The binder covers a mostly nonpolar patch on a penicillin-binding protein transpeptidase domain-containing protein from the Parcubacteria group. An exposed β-strand carrying a lysine runs through the patch, with a second strand beside it, a helix on one side and a loop bearing a tyrosine and acidic residues on the other. The binder is an antibody Fv.

Target sequence: MSVAVAAKTGTAQVPKKGCSDCYNIWISAFAPYEDPKIVLIIMLEDVEGKLSGVVVPVAKEILNWYFSK

Starting design: VH: EVQLVESGGGVVQPGRSLRLSCAASGFTLNKYPTHWVRQAPGKGLEWVAVIIGPAGRIYYADSVKGRFTISRDNSKSTLYLQMNNLRAEDTAVYYCAREPIRETGGIYELQDYFDYWGQGTLVTVSS VL: QSVLTQPPSVSAAPGQKVTISCSGSSSNIGINDVSWYQQLPGTAPKLLIYDNNKRPSGIPDRFSGSKSGTSATLGITGLQTGDEADYYCGTSEDSFGARVFGGGTKLTVL

The two are predicted to dock like this:
């Protein structure tokens, strides 16, 4: 069952932690948008390159599981 | 065409109350985060409050928390700001502003900016 | 007192270029996108730049924006007398709800 999700992603460069091009990437989401039942916050630490799209599929999978169980 | 029109400003004494209205047209009010932003005379912009989405999640600036209440009437497409216990530092032009929503594949992306503003309504708190 | 820091004023001659800086922190500009607003005298603010460097329809390409680290910059080239206005940067504080602005920059075209 698909529900409407409201989300905001963030990306912050991590200065010089043994990785020359690393970012902390996070998503803050709540669902359903019309009547929120859950808030989900995920952070991926020290991800190489700017991969904000990686965290979105992860959040969607967790929320789909939550609302289908 | 998106329009926002504020009203209800005026001169009031400290400690008194005032309710501002913002008539919205050209969009579904409860779908978009909608904000109040104020500007004291000769000063910069200060964010005041937001109401987000159909469920109406609300956030306030610390400077107004406990005194101001944001609300809306979706059937009238109108956003409100109830201002209680007004102080001299609340003197400002009050704007309502819309935050756009980007909808992609069941995700409503929240944003960091306001795409439409009203003309503002002046509130003067003076003895 | 503004959360984001802008110079109080800048000036340049018609046809020239100017930049306006906006300095913030890791909790605002560092993780969120920056927008810029133009406020002509006696009018409401108008969106000029969003998502750090994008222009809404109707905004000419002589207006540009950029972001690096915890700072952002608005660039204006080919200055016209009609560009005299106050300019504000803005963004989110943290991830939800709250918004913050710079103190504003008065642009004078001499």
């Amino acid at each position: 069952m698909s529900v409407a999700v409201a989300a905001k992603t963030g990306t912050a460069q991590v200065p010089k932690k043994g990785c020359s091009d690393c970012y902390n990437i996070w998503i803050s989401a709540f669902a359903p948008y019309e009547d929120p039942k859950i808030v989900l916050i995920i952070m991926l630490e020290d991800v190489e390159g700017k991969l904000s799209g990686v965290v979105v599929p992860v959040a969607k999978e967790i929320l789909n599981w939550y609302f289908s169980k | 065409e998106v329009q926002l029109v504020e009203s209800g400003g005026g001169v009031v004494q400290p400690g008194r109350s005032l309710r501002l209205s913002c008539a919205a047209s050209g969009f579904t009010l409860n779908k978009y985060p909608t904000h109040w932003v104020r500007q004291a005379p000769g000063k910069g912009l200060e964010w005041v409050a937001v109401i987000i989405g159909p469920a109406g999640r609300i956030y306030y600036a610390d400077s107004v928390k406990g005194r101001f209440t944001i609300s809306r009437d979706n059937s009238k497409s109108t956003l409100y700001l109830q201002m209680n216990n007004l102080r001299a530092e609340d003197t400002a032009v009050y704007y309502c502003a819309r935050e756009p929503i980007r909808e992609t594949g069941g995700i409503y992306e929240l944003q960091d900016y306001f795409d439409y503003w009203g003309q503002g309504t002046l509130v003067t708190v003076s003895s | 007192q503004s959360v984001l820091t802008q110079p109080p004023s800048v000036s340049a001659a018609p046809g020239q270029k100017v930049t306006i800086s906006c300095s913030g922190s890791s909790s605002n500009i560092g993780i969120n996108d920056v927008s810029w607003y133009q406020q002509l005298p006696g009018t409401a603010p108008k969106l000029l730049i969003y998502d750090n460097n994008k222009r809404p329809s109707g905004i000419p390409d002589r207006f540009s924006g950029s972001k690096s680290g915890t700072s952002a910059t608005l660039g204006i080239t080919g200055l016209q007398t009609g560009d005299e206005a106050d300019y504000y940067c803005g963004t989110s504080e943290d991830s939800f709800g709250a918004r913050v602005f710079g103190g504003g920059t008065k642009l004078t075209v001499l």

All structures and binding effects here come from in silico evaluation, not from measurement. Numbering is sequential along each chain. Binder residues are labelled VH or VL, and unlabelled residues belong to the target.

At the start, CDR-H3 lies along the exposed strand and hydrogen-bonds to the backbone of Val5 and Ala7. CDR-H2 covers Phe30 and the loop from Tyr33 to Pro36, while VL reaches Lys8, Trp26, Ser28 and Phe30.

## Step 1: VL Ser95Pro

With VL Ser95Pro, the modelled interaction gets stronger, and this becomes the best design so far. The serine in CDR-L3 only grazes Lys8, Trp26 and Ser28, whereas proline settles against Ser28. Its ring probably supplies a compact nonpolar surface and may also stiffen the loop.

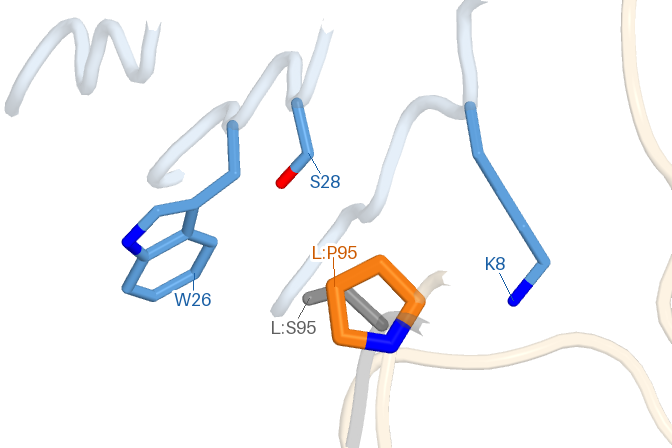
VL Ser95Pro is shown near Lys8, Trp26 and Ser28, with the old side chain gray, the new one orange and target residues blue. These views use one predicted model apiece and draw its polar contacts as dashes; the description keeps to bonds found in a majority of the models.

## Step 2: VL Ile31Leu

VL Ile31Leu underperforms in silico and is dropped. In CDR-L1, isoleucine rests on Trp26 and makes a backbone hydrogen bond with Thr11. Leucine still rests on Trp26, but its backbone bonds to that residue instead, and neighbouring VL Asn32 loses its hydrogen bond to Lys8. VL Arg99 also comes close to the like charge of Lys8. New VH contacts with Tyr33 and Lys8 do not compensate, which suggests that the branching of this side chain matters to how the loop sits.

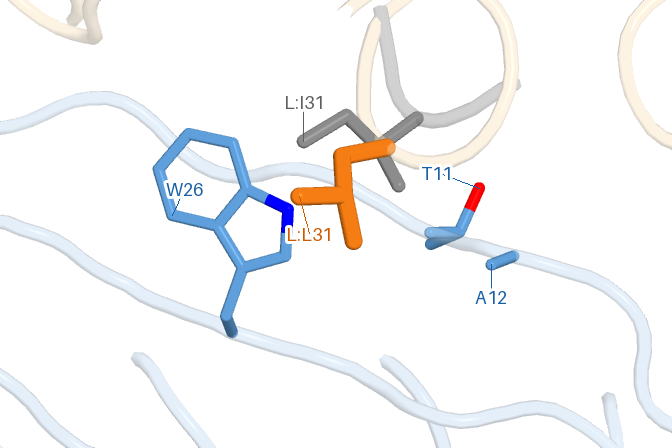
VL Ile31Leu is shown with Thr11, Ala12 and Trp26.

## Step 3: VL Ser92Thr/Pro95Tyr

The modelled interaction gets weaker with VL Ser92Thr/Pro95Tyr, so VL Ser92 and VL Pro95 stay. Threonine, like serine, only brushes Lys8. Tyrosine keeps the Ser28 contact and adds Trp26, but backbone hydrogen bonds from VH Gly105 to Lys60 and from VL Ile31 to Thr11 disappear. The larger ring may shift the whole Fv, though the two swaps cannot be separated.

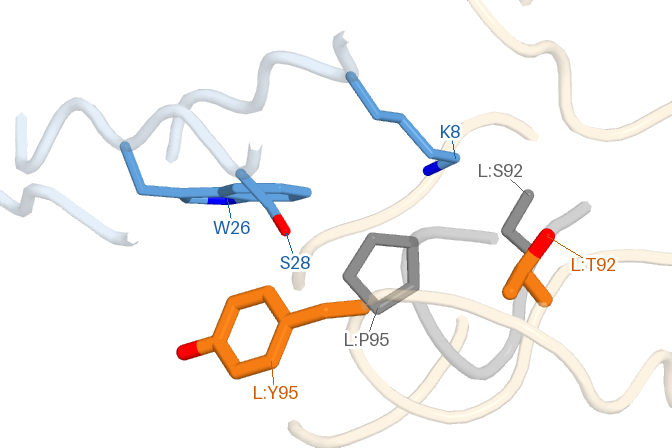
VL Ser92Thr/Pro95Tyr is shown with Lys8, Trp26 and Ser28.

## Step 4: VH Arg57Leu/Ile107Val

VH Arg57Leu/Ile107Val outperforms the best design so far in silico, and both swaps carry forward. In CDR-H2, leucine takes over arginine's contact with Phe30, offering the aromatic ring a nonpolar partner with no charge to bury. In CDR-H3, isoleucine lies against Val5 and Lys60, while the shorter valine lies against Val56 and Lys60 on the helix. Either change could account for the gain.

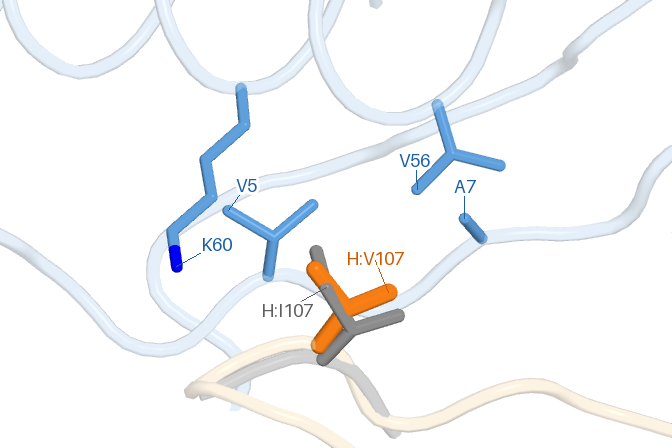
VH Ile107Val is shown with Val5, Ala7, Val56 and Lys60.

## Step 5: VH Ile52Met

Swapping in VH Ile52Met weakens the modelled interaction, and isoleucine is retained. This CDR-H2 residue goes from skimming Phe30 and Tyr33 to firm contact with Phe30. The added contact does not explain the loss, although holding a long, flexible side chain in place could carry a cost.

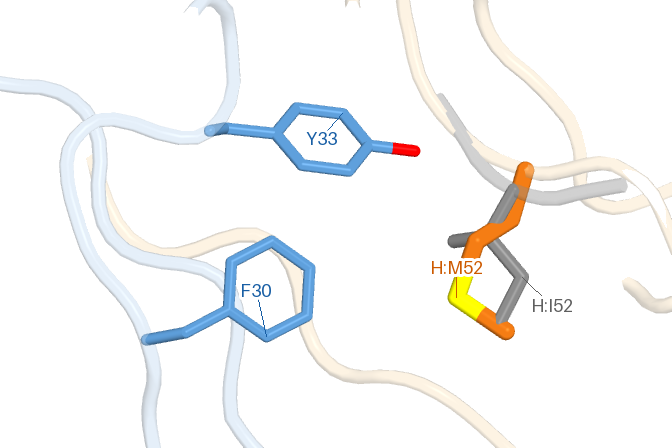
VH Ile52Met is shown beside Phe30 and Tyr33.

## Step 6: VH Glu109Ile

VH Glu109Ile strengthens the modelled interaction and joins the best design so far. Both side chains make only marginal contact with Ala7 and Val56. Nearby, VH Val107 gains contact with Val5, while VH Gly106 loses its backbone bond to Val5 and VL Phe96 leaves Ala29. The likely benefit is the removal of a carboxylate from nonpolar surroundings. A β-branched residue may also suit this extended stretch of CDR-H3.

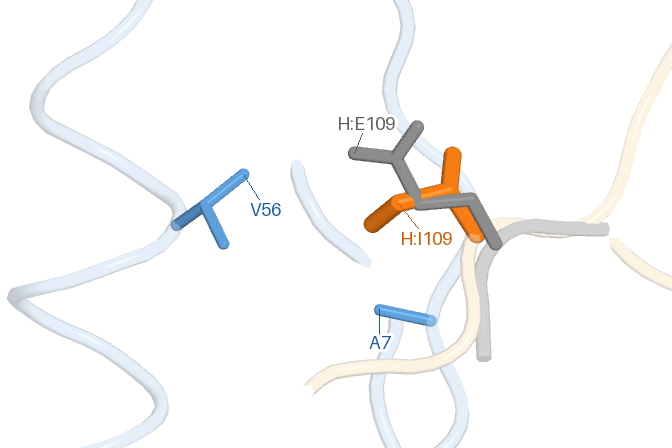
VH Glu109Ile is shown with Ala7 and Val56.

## Step 7: VH Asp112Gly

VH Asp112Gly leaves the modelled interaction about the same and is not adopted. Aspartate forms a salt bridge with Lys8, which glycine hardly reaches. Elsewhere, VL Phe96 gains Ala7 and VL Ile31 loses Trp26. The salt bridge seems to contribute little overall, perhaps because the attraction is offset by the cost of stripping water from the charges.

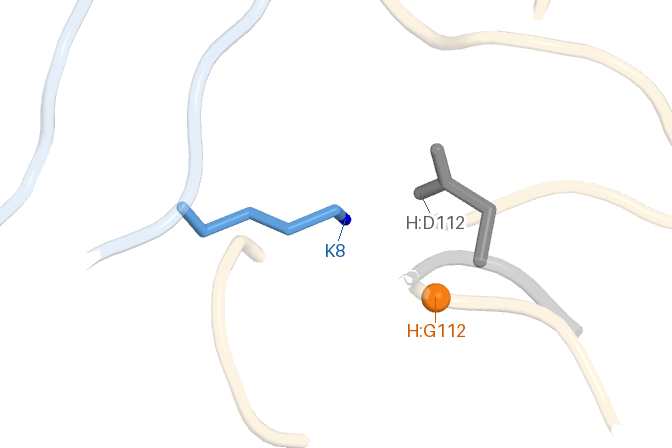
VH Asp112Gly is shown next to Lys8.

## Step 8: VH Leu57Pro/Ile109Val

The double swap VH Leu57Pro/Ile109Val underperforms in silico, leaving leucine and isoleucine in place. By now VH Leu57 touches both Phe30 and Pro36, but proline reaches only Phe30. Valine gives up isoleucine's light touch on Val56. CDR-H3 gains contacts along Ala6 to Lys8, yet VH Ala55 loses Pro36, and VL Pro95 and VL Phe96 lose Lys8. Reduced nonpolar coverage or a proline-distorted CDR-H2 could be responsible.

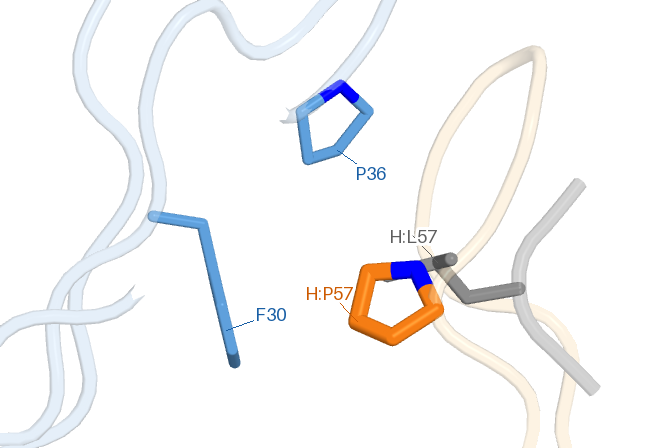
VH Leu57Pro is shown with Phe30 and Pro36.

## Step 9: VH Ala55Tyr

With VH Ala55Tyr the modelled interaction is weaker, so alanine stays. Alanine sits against Pro36. Tyrosine keeps that contact, extends to Asp35 and forms a backbone hydrogen bond with Glu34. These additions do not account for the result, but covering part of an acidic loop with a bulky ring may cost more than it returns.

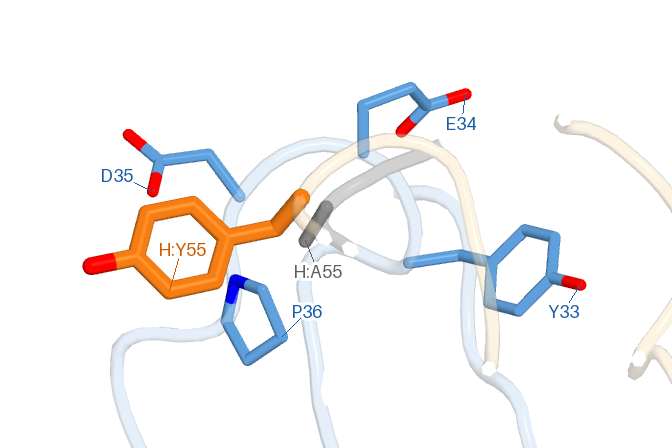
VH Ala55Tyr is shown with Tyr33, Glu34, Asp35 and Pro36.

## Step 10: VH Gln111Tyr

VH Gln111Tyr underperforms in silico and is set aside. Neither residue does more than graze Lys8. VH Gly106 regains its backbone bond with Val5, but VL Pro95 and VL Phe96 both lose contact with Lys8. The effect looks indirect, with a change in CDR-H3 altering how CDR-L3 meets the lysine.

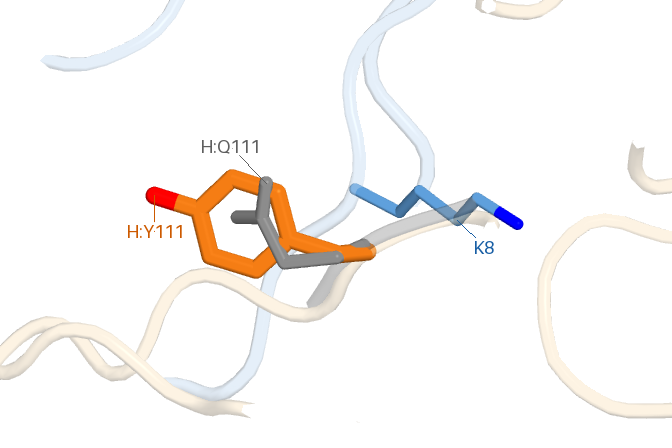
VH Gln111Tyr is shown near Lys8.

## Step 11: VH Arg102Val

The modelled interaction is essentially unchanged by VH Arg102Val, and the best design so far keeps its arginine. Neither side chain at this CDR-H3 position has a lasting contact with the target, which probably explains why removing the charge matters so little.

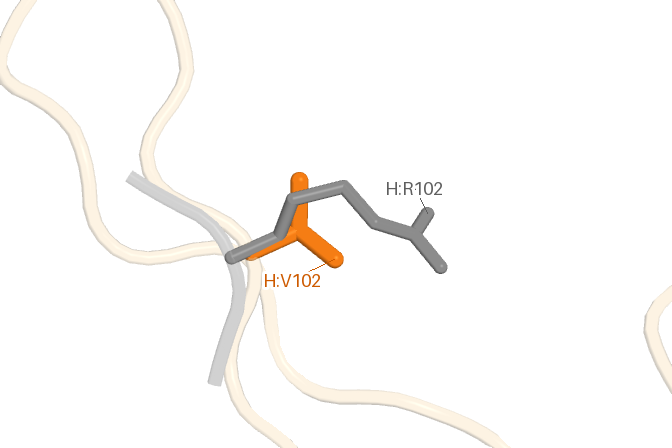
VH Arg102Val is shown with no target residue close enough to draw.

## Step 12: VL Ile31Ser

VL Ile31Ser makes the modelled interaction weaker and is not kept. Isoleucine's contact with Trp26 and its backbone bond with Thr11 give way to glancing contacts with Gly10, Thr11 and Trp26. Serine is probably too small and polar to seat the loop here. Since leucine also falls short, shape appears to matter along with nonpolar bulk.

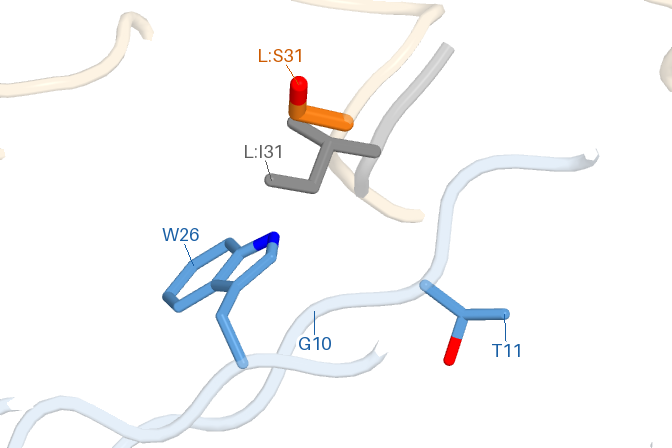
VL Ile31Ser is shown with Gly10, Thr11 and Trp26.

## Step 13: VH Asp112Tyr/VL Ile31Leu

Together, VH Asp112Tyr/VL Ile31Leu underperform by a wide margin in silico, and neither is retained. Tyrosine replaces the salt bridge with side-chain contact against Lys8 and a hydrogen bond to the Thr9 backbone. Leucine this time preserves both the Thr11 bond and the Trp26 contact. VH Gln111 gains a backbone bond to Lys8, while VL Pro95 loses touch with it.

Glycine is tolerated at VH 112, so the missing salt bridge alone is an unlikely cause. Crowding around Lys8 may add to the penalty that leucine shows by itself in step 2.

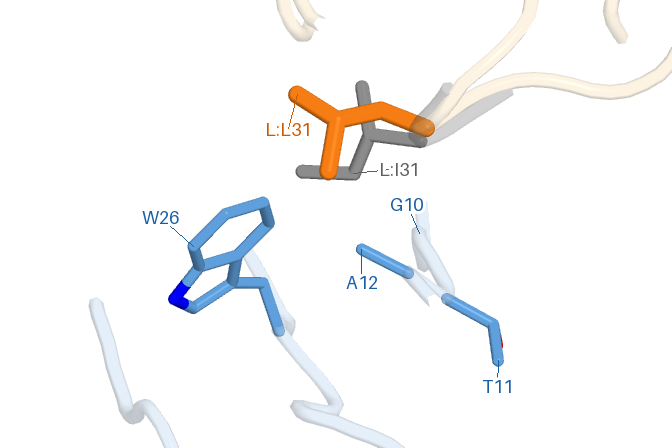
VL Ile31Leu is shown with Gly10, Thr11, Ala12 and Trp26.

## Step 14: VH Gly53Thr/Gly106Phe

The modelled interaction gets much weaker with VH Gly53Thr/Gly106Phe, so both glycines remain. Threonine in CDR-H2 stays at the fringe of Tyr33, as glycine does. In CDR-H3, a faint contact with Lys60 is replaced by phenylalanine lying against Ser2 and bonding through its backbone to Val5.

VL Lys67 gains a hydrogen bond to the Thr11 backbone and VL Phe96 reaches Ala29, but VH Gly105 loses its bond to Lys60 and VL Pro95 loses Lys8. Glycine permits backbone angles that strain other residues, so either loop may depend on it.

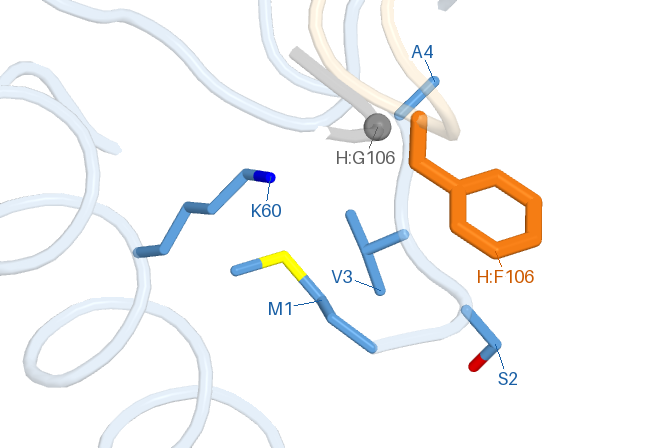
VH Gly106Phe is shown with Met1, Ser2, Val3, Ala4 and Lys60.

## Step 15: VH Tyr108Trp

In silico, VH Tyr108Trp underperforms, and tyrosine is kept. Both residues hydrogen-bond to the backbone of Val5 and Ala7 and touch Ala6, but only tyrosine lies against Tyr33. VL Pro95 also loses Lys8. The strand pairing survives, so the larger indole probably fits less well between the strand and Tyr33.

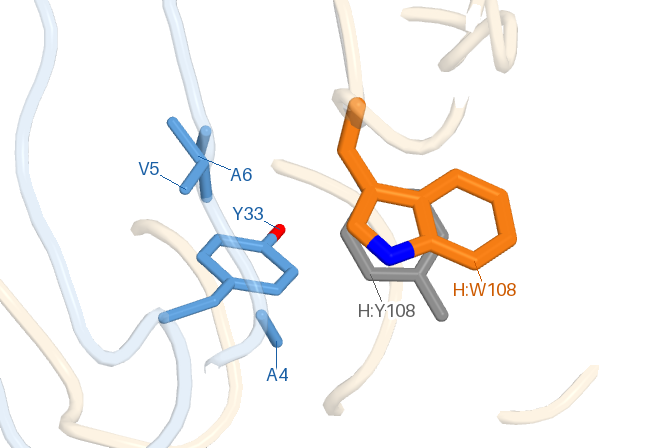
VH Tyr108Trp is shown with Ala4, Val5, Ala6 and Tyr33.

## Step 16: VH Gln111Ile

VH Gln111Ile gives a weaker modelled interaction and is discarded. Isoleucine, like glutamine, has little direct contact with Lys8. VH Val107 gains Ala6, VH Leu110 gains Phe30, and VL Arg99 moves away from the like charge of Lys8. However, Lys8 loses a hydrogen bond from VL Ser92 and its contact with VL Pro95. As with tyrosine in step 10, replacing the glutamine seems to disturb CDR-L3 around the lysine.

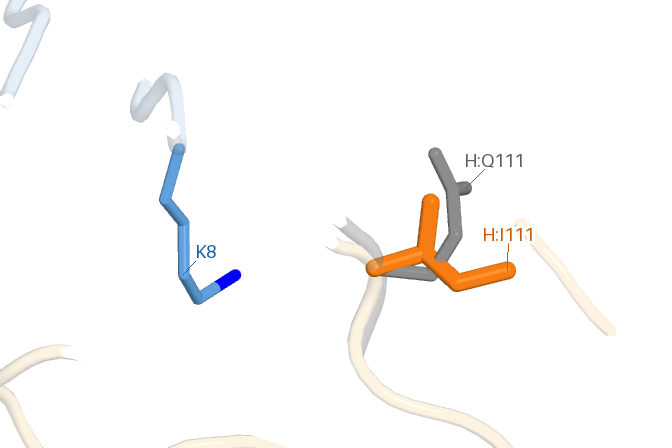
VH Gln111Ile is shown near Lys8.

## Step 17: VH Ile52Asn/Leu110Phe

VH Ile52Asn/Leu110Phe outperforms the best design so far in silico, and both swaps are kept. Asparagine gives up isoleucine's slight contacts with Phe30 and Tyr33. Phenylalanine retains leucine's backbone bond with Ala7 and adds side-chain contact with Lys8 and Tyr33.

VH Gly106 bonds to Val5 again, VL Phe96 gains Ala6 and Ala7, and VL Arg99 moves away from Lys8. VL Ile31 loses Trp26, and VL Ser92 loses its bond to Lys8. An aromatic ring bridging Lys8 and Tyr33 is a plausible source of the gain, but neither swap is tested alone.

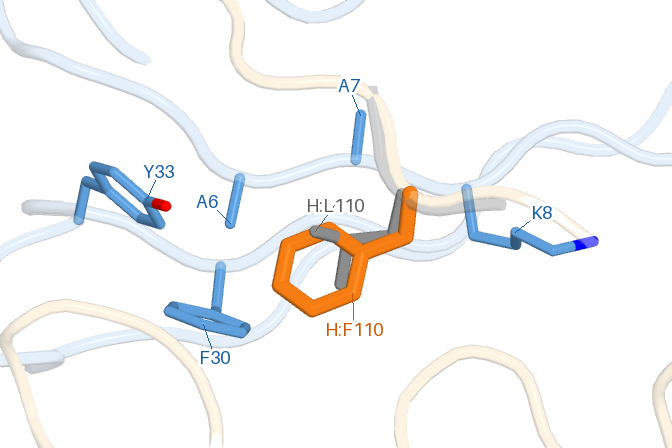
VH Leu110Phe is shown with Ala6, Ala7, Lys8, Phe30 and Tyr33.

## The resulting design

The best design overall comes from step 17 and carries VH Ile52Asn/Arg57Leu/Ile107Val/Glu109Ile/Leu110Phe and VL Ser95Pro. Its modelled interaction is far stronger than the starting design's, and its interface is predicted with confidence.

Final design: VH: EVQLVESGGGVVQPGRSLRLSCAASGFTLNKYPTHWVRQAPGKGLEWVAVINGPAGLIYYADSVKGRFTISRDNSKSTLYLQMNNLRAEDTAVYYCAREPIRETGGVYIFQDYFDYWGQGTLVTVSS VL: QSVLTQPPSVSAAPGQKVTISCSGSSSNIGINDVSWYQQLPGTAPKLLIYDNNKRPSGIPDRFSGSKSGTSATLGITGLQTGDEADYYCGTSEDPFGARVFGGGTKLTVL

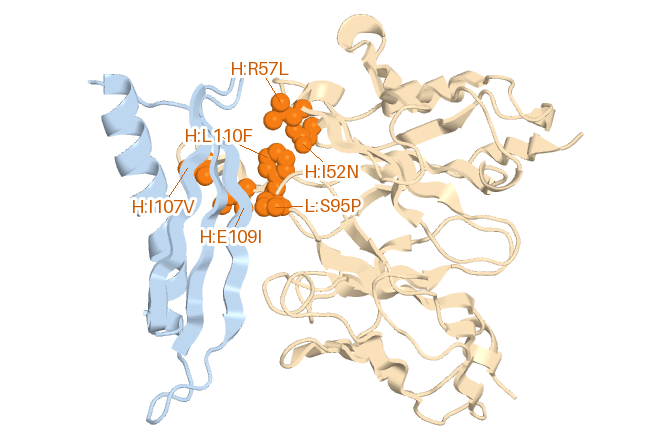
The whole final complex is shown with the target pale blue, the binder pale orange and the side chains that differ from the start as orange spheres.

## What the target wants

The predictions favor a CDR-H3 that pairs with the exposed strand, through the backbones of VH 106, 108 and 110 against Val5 and Ala7. Around that pairing, they favor tyrosine at VH 108 and, with the caveat of a paired swap, phenylalanine at VH 110, both against Tyr33. Aliphatic residues suit the helix side, with valine at VH 107 and uncharged isoleucine at VH 109. VH Gly105 and VH Gly106 reach Lys60 through their backbones.

On the other side, the preferred CDR-H2 has proline at VH 54 against Tyr33 and Glu34, a small residue at VH 55 against Pro36, and leucine at VH 57 against Phe30. In VL, the predictions favor isoleucine at 31 beside Thr11, with proline at 95 and phenylalanine at 96 covering Ser28 and Lys8. VL Asn32 hydrogen-bonds to that lysine, and VH Gln111 appears to support the arrangement indirectly. Every swap that breaks the contact between VL Pro95 and Lys8 underperforms in silico, whereas the VH Asp112 salt bridge and the VH Arg102 side chain appear dispensable.

The predictions argue against methionine at VH 52, tyrosine at VH 55, tryptophan at VH 108, tyrosine or isoleucine at VH 111, and leucine or serine at VL 31. Replacing VH Gly53 and VH Gly106 together is especially costly in the models, as is combining VH Tyr112 with VL Leu31. Extra bulk is best avoided where it unsettles the existing fit, even when it adds contacts.